Designing a minibinder against a VOC domain-containing protein

The target was a VOC domain-containing protein: MAAPFRKLEYLYVGTSDFERDLAYYRDVLKAELVWNLTGFGAHVAAFKVGLGPLLLIADHRPAPSCMPVYAVEDLDAAVRALKKRGWKPHGGRIEIPNGPCQPFEDPSGNRFAIFENVRPNVFR

The starting design was a 64-residue minibinder: EERMSEKFTKEEAESKLRKDKRNLKRLLENPPYYDKDDPDFKFALRNNKEAIKELEEKLEELDQ

The predicted pose of the binder on its target:
Amino acid sequence: MAAPFRKLEYLYVGTSDFERDLAYYRDVLKAELVWNLTGFGAHVAAFKVGLGPLLLIADHRPAPSCMPVYAVEDLDAAVRALKKRGWKPHGGRIEIPNGPCQPFEDPSGNRFAIFENVRPNVFR
Amino acid sequence: EERMSEKFTKEEAESKLRKDKRNLKRLLENPPYYDKDDPDFKFALRNNKEAIKELEEKLEELDQ
Repeated sequence: MAAPFRKLEYLYVGTSDFERDLAYYRDVLKAELVWNLTGFGAHVAAFKVGLGPLLLIADHRPAPSCMPVYAVEDLDAAVRALKKRGWKPHGGRIEIPNGPCQPFEDPSGNRFAIFENVRPNVFR
Repeated sequence: EERMSEKFTKEEAESKLRKDKRNLKRLLENPPYYDKDDPDFKFALRNNKEAIKELEEKLEELDQ
């Protein structure tokens, strides 16, 4: 398999004060709130800021941080193929509402994740 | 704000619950090579445990 990465789905942004930051995106940036969810150990809100990925503000991420999340077609297959090339996961696999998500680091310590959308309609 | 479990149909909740249990077992039995204090690893444990609890509660309510 060549590179498994597809669309940049999310930018996962940490917050140190969820309600303050929610109001900032909504009222100062005038971003569109798409969803605002609690549960599964976290509080996360999704904003449409521009035409690109959804921006997720999340209380389970370090603040400040920004983690790009790329879609893959099949997470288990992508993980197996990438490991053969010297890739390794960092952080544990999580299950976000649309599907499983696996963080990793590049050699410089920048954090990314790969994600498989197995429940595309969970927010419809 | 909404509760995340409310977004799932019964079938979706059952499917996710099976995956969460499998993933939690994997995390506990085969911990990753990286630092155990990694915030994403700590969250992975919390996320799977809380999802199992909340999805089981939802499914019990639906069976009443």

All structures and binding outcomes described here were computed predictions, and none was measured in an experiment.

The first mutant combined S5G and D40S, and predicted binding was greatly reduced. Binder S5 had rested against target F40, while D40, in the binder's second helix, had formed salt bridges with target R61 and R111. The mutant could not be placed reliably on the target. Losing an acid between two arginines was a plausible cause, although glycine may also have loosened the binder's N-terminal loop.

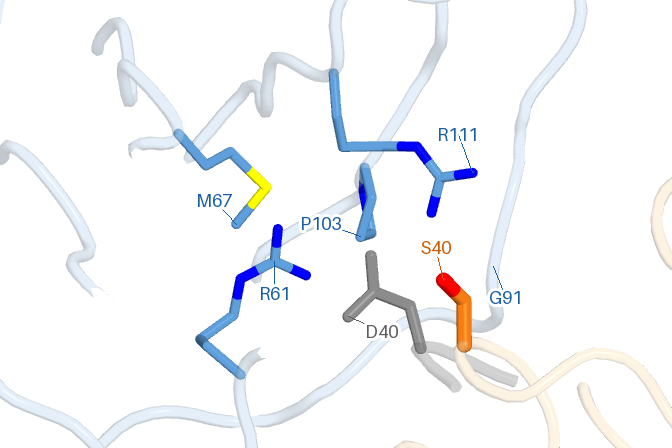
D40S overlaid on the parent's pose near target R61, P103 and R111, with the old side chain gray, the new one orange and target residues blue. The close-ups each come from a single predicted structure, whose polar contacts are dashed; the description keeps to bonds found in a majority of the models.

Pairing D38Q with E50L sharply reduced predicted binding. Binder loop residue D38 had made a salt bridge with target R111, and E50, in the second helix, had lain against target F40 and G41. Both substitutions removed a negative charge, but with no dependable model of the new complex, their effects could not be separated.

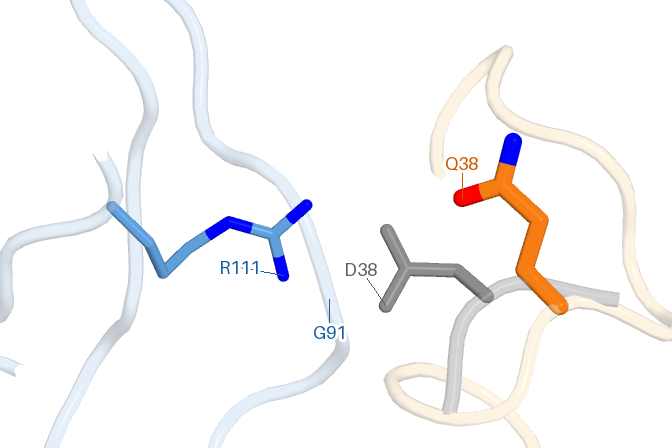
D38Q overlaid on the parent's pose, beside target G91 and R111.

With E12I and E54Q, predicted binding was much reduced. E12, in the binder's first helix, had touched target R119, and binder E54 had contacted target G39 and F40, hydrogen bonding to the F40 backbone. The mutant's position on the target was uncertain. Isoleucine may have suited the arginine poorly, or the neutral amide may have been a weaker partner for the backbone.

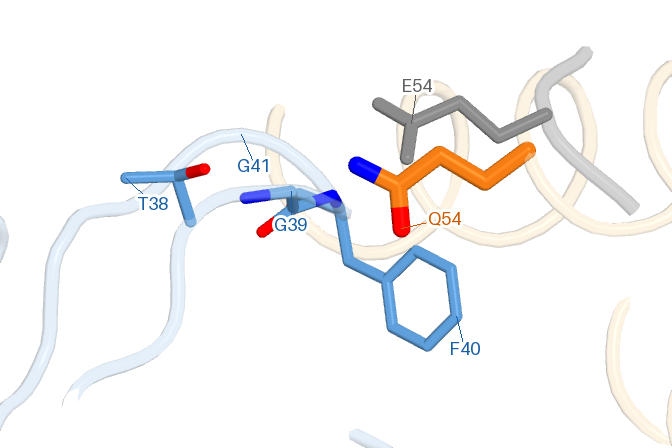
E54Q superimposed on the parent's pose, with target T38, G39, F40 and G41.

K16Q and L55M together greatly reduced predicted binding. From the first helix, binder K16 had reached target F40, E95 and R119, while binder L55 met the same F40 ring from the second helix. No convincing bound arrangement emerged. Either substitution could have disturbed the packing around that ring.

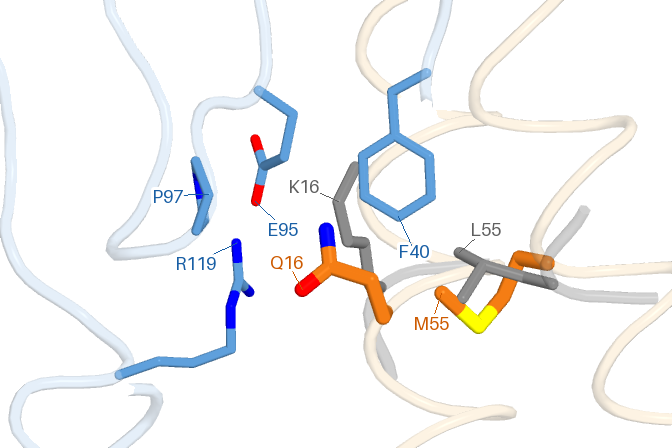
K16Q and L55M overlaid on the parent's pose, near target F40, E95, P97 and R119.

The single substitution K7L improved predicted binding. In the binder's N-terminal loop, lysine had lain against target L37, V122 and F123; leucine contacted L37, P97 and F123. This nonpolar patch probably favored a side chain that could cover it without bringing a charge along. Elsewhere, binder K19 gained a salt bridge with target E95. The K7L mutant replaced the starting design as the parent sequence, the one on which further mutants were built.

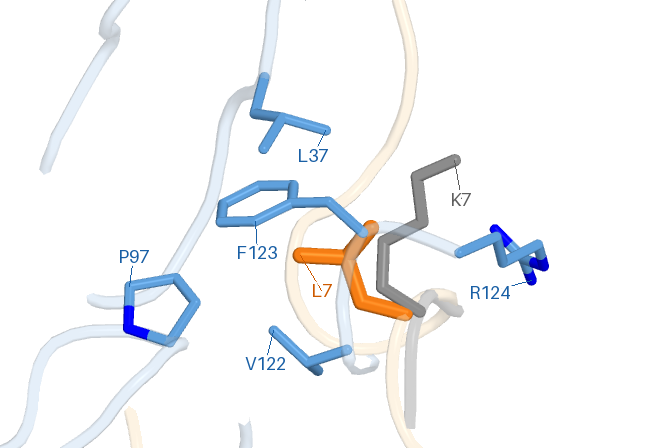
K7L among target L37, P97, V122, F123 and R124.

On this background, N23I reduced predicted binding by a wide margin. Asparagine in the binder's first helix had touched target R93, whereas isoleucine held no consistent contact. The N-terminal loop also shifted, with binder M4 leaving target T38 and meeting E95, I96 and P97. A polar residue seemed better suited beside the arginine, though that did not explain the distant rearrangement.

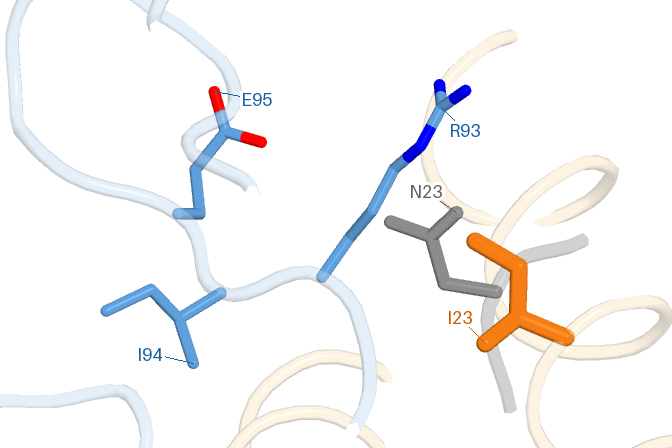
N23I beside target R93, I94 and E95.

A mutant carrying K16Q and F43I had greatly reduced predicted binding. Binder K16 had contacted target F40, E95 and R119 and hydrogen bonded to the E95 backbone, but glutamine only grazed E95. In the second helix, binder F43 had spanned target A42, H60 and I94, of which isoleucine retained just H60. Both positions lost packing, so neither could be blamed alone.

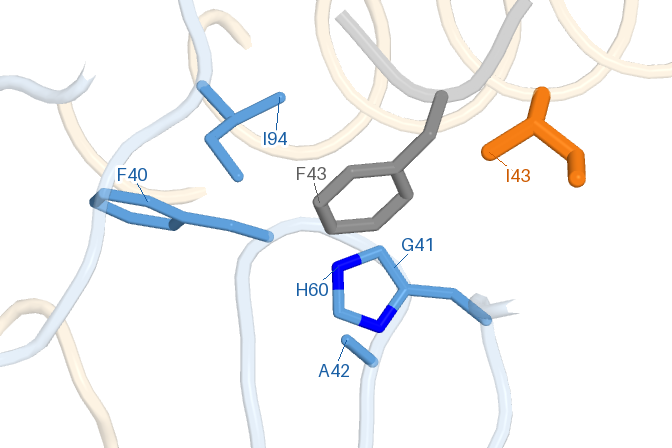
F43I with target A42, H60 and I94.

When F8H was combined with A51Y, predicted binding was severely reduced. Binder loop residue F8 had nestled among target F40, P97, R119 and V122, and A51 in the second helix had also touched target F40. The new complex was too uncertain to interpret. Histidine may have been too polar for the first site, and tyrosine too bulky for the second.

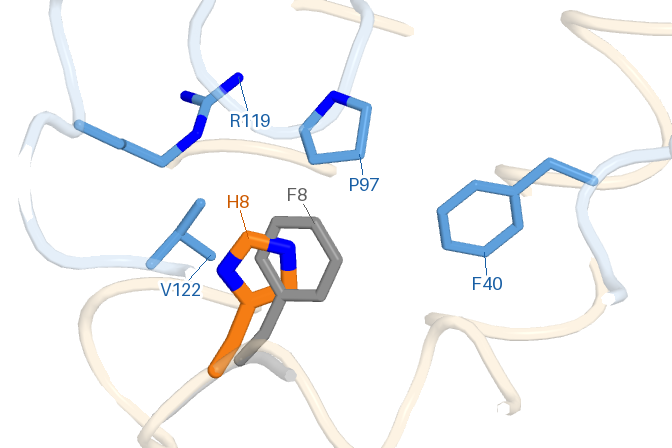
F8H overlaid on the parent's pose, among target F40, P97, R119 and V122.

D38L alone greatly reduced predicted binding. Leucine could not reproduce the aspartate's salt bridge with target R111, and the binder no longer had a well-defined placement. Together with the earlier mutant containing D38Q, this suggested that the negative charge at this position mattered.

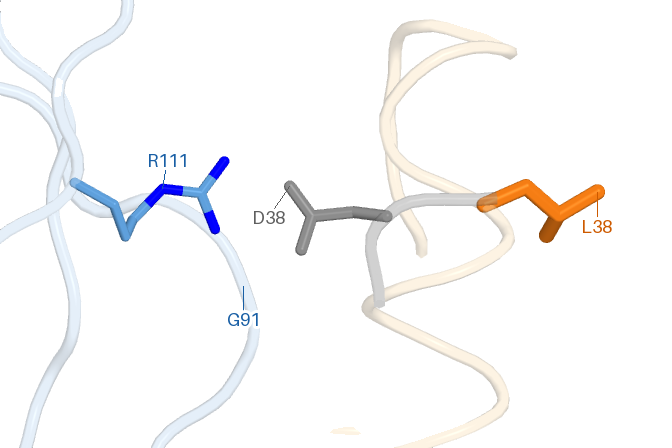
D38L superimposed on the parent's pose, near target G91 and R111.

For F43L, predicted binding was strongly reduced. Like isoleucine before it, leucine kept target H60 but lost A42 and I94. A new salt bridge between binder K16 and target E95, among other shifts, did not compensate. Hydrophobicity alone therefore seemed insufficient, and the broad phenyl ring was probably needed to span the site.

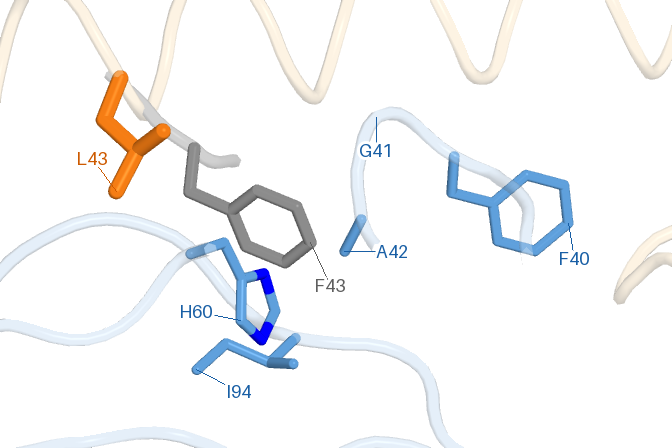
F43L with target A42, H60 and I94.

Introducing E1S and M4V improved predicted binding. Binder E1 had sat close to the similarly charged target E19; serine removed that pairing and stayed against target N36, though it lost T38. Binder V4 gave up methionine's contact with target V44 but kept L37, T38, G39 and F40, along with the backbone hydrogen bond to T38. Relief of repulsion could have helped, as could valine's preference for an extended backbone beside a target strand. Both substitutions joined K7L in the parent sequence.

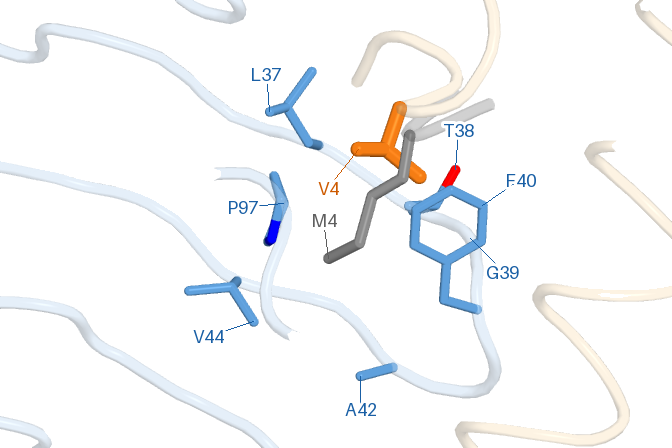
M4V alongside target L37, T38, G39, F40 and V44.

K19Y with A51V reduced predicted binding. In the binder's first helix, tyrosine kept lysine's contact with target E95 and added P100 and V118, while valine touched target F40 as alanine had. However, binder K16 now lay near target R119, and binder D20 near target E95. These like-charge pairings, or crowding by valine, may have outweighed the added packing.

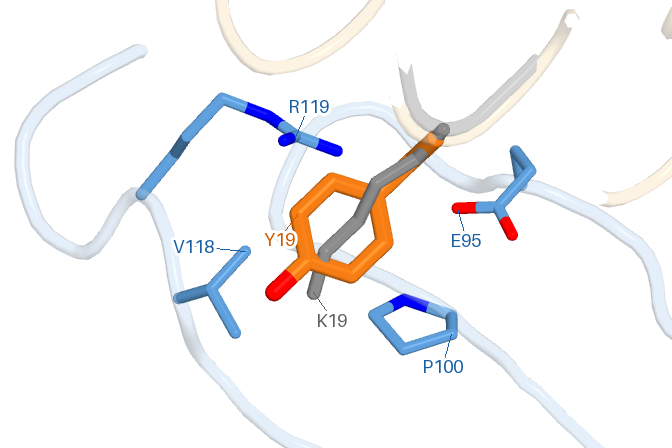
K19Y near target E95, P100, V118 and R119.

The combination of S1R and V4N left predicted binding greatly reduced. Binder R1 exchanged serine's contact with target N36 for T38 and H43, hydrogen bonding to the latter. Binder N4 kept the backbone pairing with target T38 and added hydrogen bonds to the T38 and G39 backbone, but packed only against L37 and F40. Binder F8 also lost target P97 and V122. The new polar contacts apparently did not make up for poorer nonpolar packing.

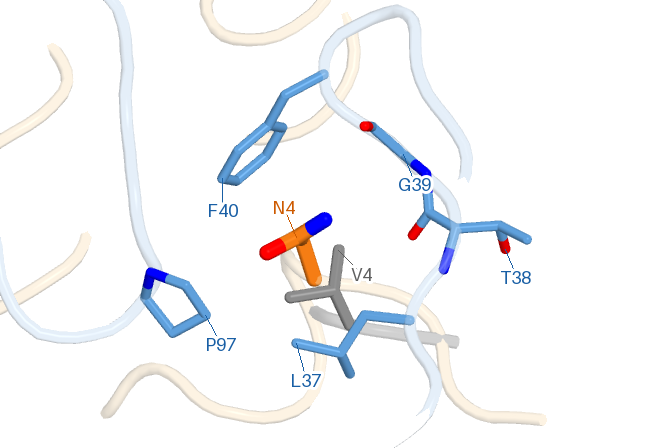
V4N alongside target L37, T38, G39 and F40.

In the mutant with F43M and E50N, predicted binding was reduced. Binder F43 had contacted target A42 and H60 in this parent sequence, whereas methionine met H60 and R61. Binder N50 stayed against target F40 and G41, and binder Y34 lost its hydrogen bond to the target G91 backbone. The result again fitted a preference for phenylalanine at binder position 43, although E50N may have contributed.

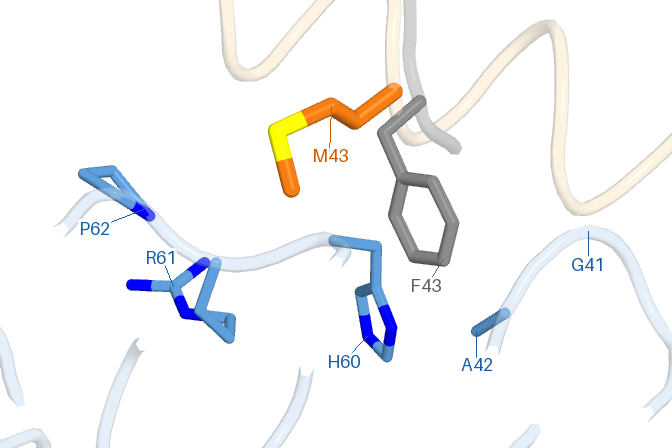
F43M near target A42, H60, R61 and P62.

E2Q and E12M together reduced predicted binding. Binder Q2 preserved the main-chain pairing with target N36 and T38 and touched L37, but lost an additional hydrogen bond to T38. Binder M12 still contacted target R119 and V122, yet could not form glutamate's salt bridge with target R124. Either lost polar interaction might have accounted for the decline.

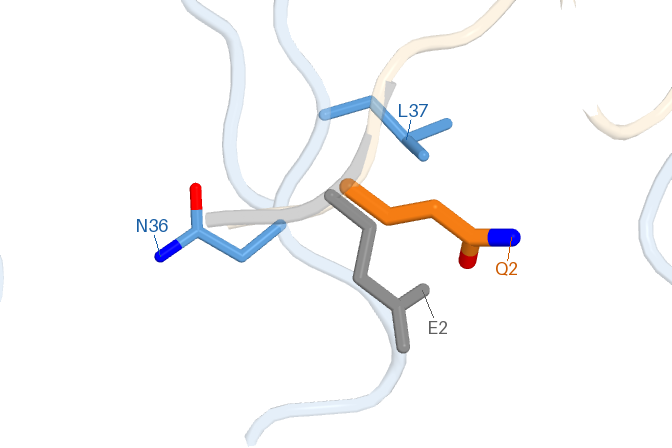
E2Q beside target N36 and L37.

With D20K and N47D, predicted binding was sharply reduced. Binder D20, in the first helix, had only brushed target E95, and lysine reached target F40 instead. Binder N47, in the second helix, had hydrogen bonded to the target F40 backbone; aspartate bonded to the E95 backbone and touched I94. Aspartate lacks asparagine's side-chain hydrogen bond donor, which may have mattered, as may the arrival of a charge beside the F40 ring.

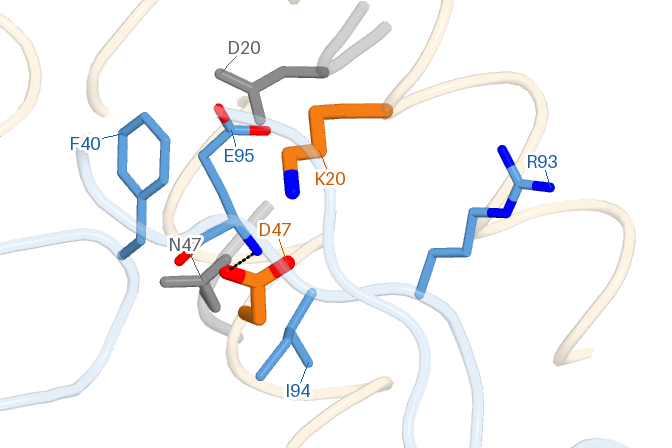
N47D and D20K with target F40, R93, I94 and E95.

D20R paired with D40K greatly reduced predicted binding. Binder D20 had made little contact, but binder D40 had bridged target R61 and R111. No trustworthy placement was found for the mutant. Lysine was probably repelled by those arginines, in keeping with the earlier mutant containing D40S, which also lacked the acid, although neither mutant changed this position alone.

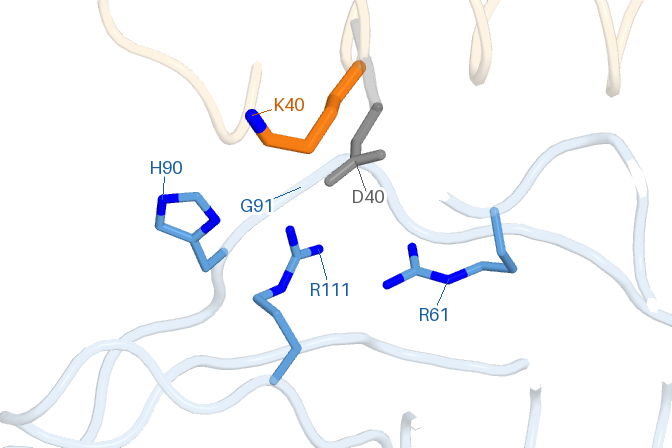
D40K overlaid on the parent's pose, near target R61, H90, G91 and R111.

Combining K16I with D20S improved predicted binding. Binder I16 retained lysine's packing against target F40, E95 and R119 without its hydrogen bond to the E95 backbone, while binder S20, like the aspartate, hardly reached E95. Binder L7 also gained contacts with target P97 and V122. Given the two mutants containing K16Q, nonpolar packing seemed more useful here than simply removing the charge, though D20S may have helped by taking an acid away from target E95. Both substitutions were kept.

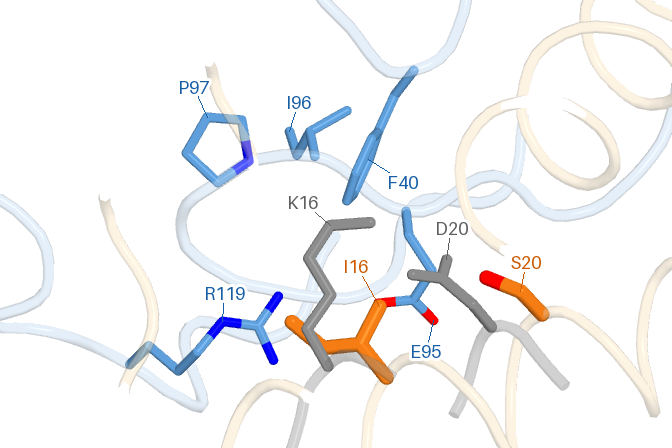
K16I and D20S near target F40, E95, I96, P97 and R119.

That mutant was the best design overall. It carried E1S, M4V, K7L, K16I and D20S, its interface was modelled with confidence, and its predicted binding was greatly improved over the starting design.

Its sequence was: SERVSELFTKEEAESILRKSKRNLKRLLENPPYYDKDDPDFKFALRNNKEAIKELEEKLEELDQ

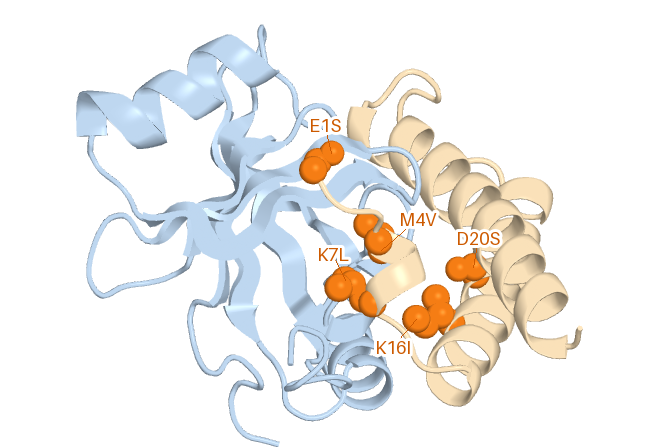
The whole final complex, with the target pale blue, the binder pale orange and the side chains that differ from the start as orange spheres.

Taken together, the predictions favored a binder that surrounded target F40 and covered the neighboring L37, P97, V122 and F123 with nonpolar side chains. Binder V4, L7, F8 and I16 served this role, with A51 and L55 completing the packing around F40; only leucine at position 7 was tested by itself. Binder positions 2 and 4 also paired through their backbones with the target strand at N36 and T38, and the best design had small, neutral serines at positions 1 and 20, where acids had lain near target E19 and E95.

Across the rest of the site, the predictions favored acids at binder positions 38 and 40, both facing target R111 and the latter also R61, and phenylalanine at binder position 43 across target A42, H60 and I94. They also favored keeping binder N23 beside target R93 and, on the weaker evidence of paired substitutions, binder N47 and the glutamates at positions 2, 12, 50 and 54. The changes they most clearly disfavored were aliphatic replacements of binder N23, D38 and F43. Less certainly, they argued against neutralizing or reversing the charge of binder D40, placing polar amides at positions 4 or 16 or histidine at 8, enlarging A51, and putting a positive charge at positions 1 or 20.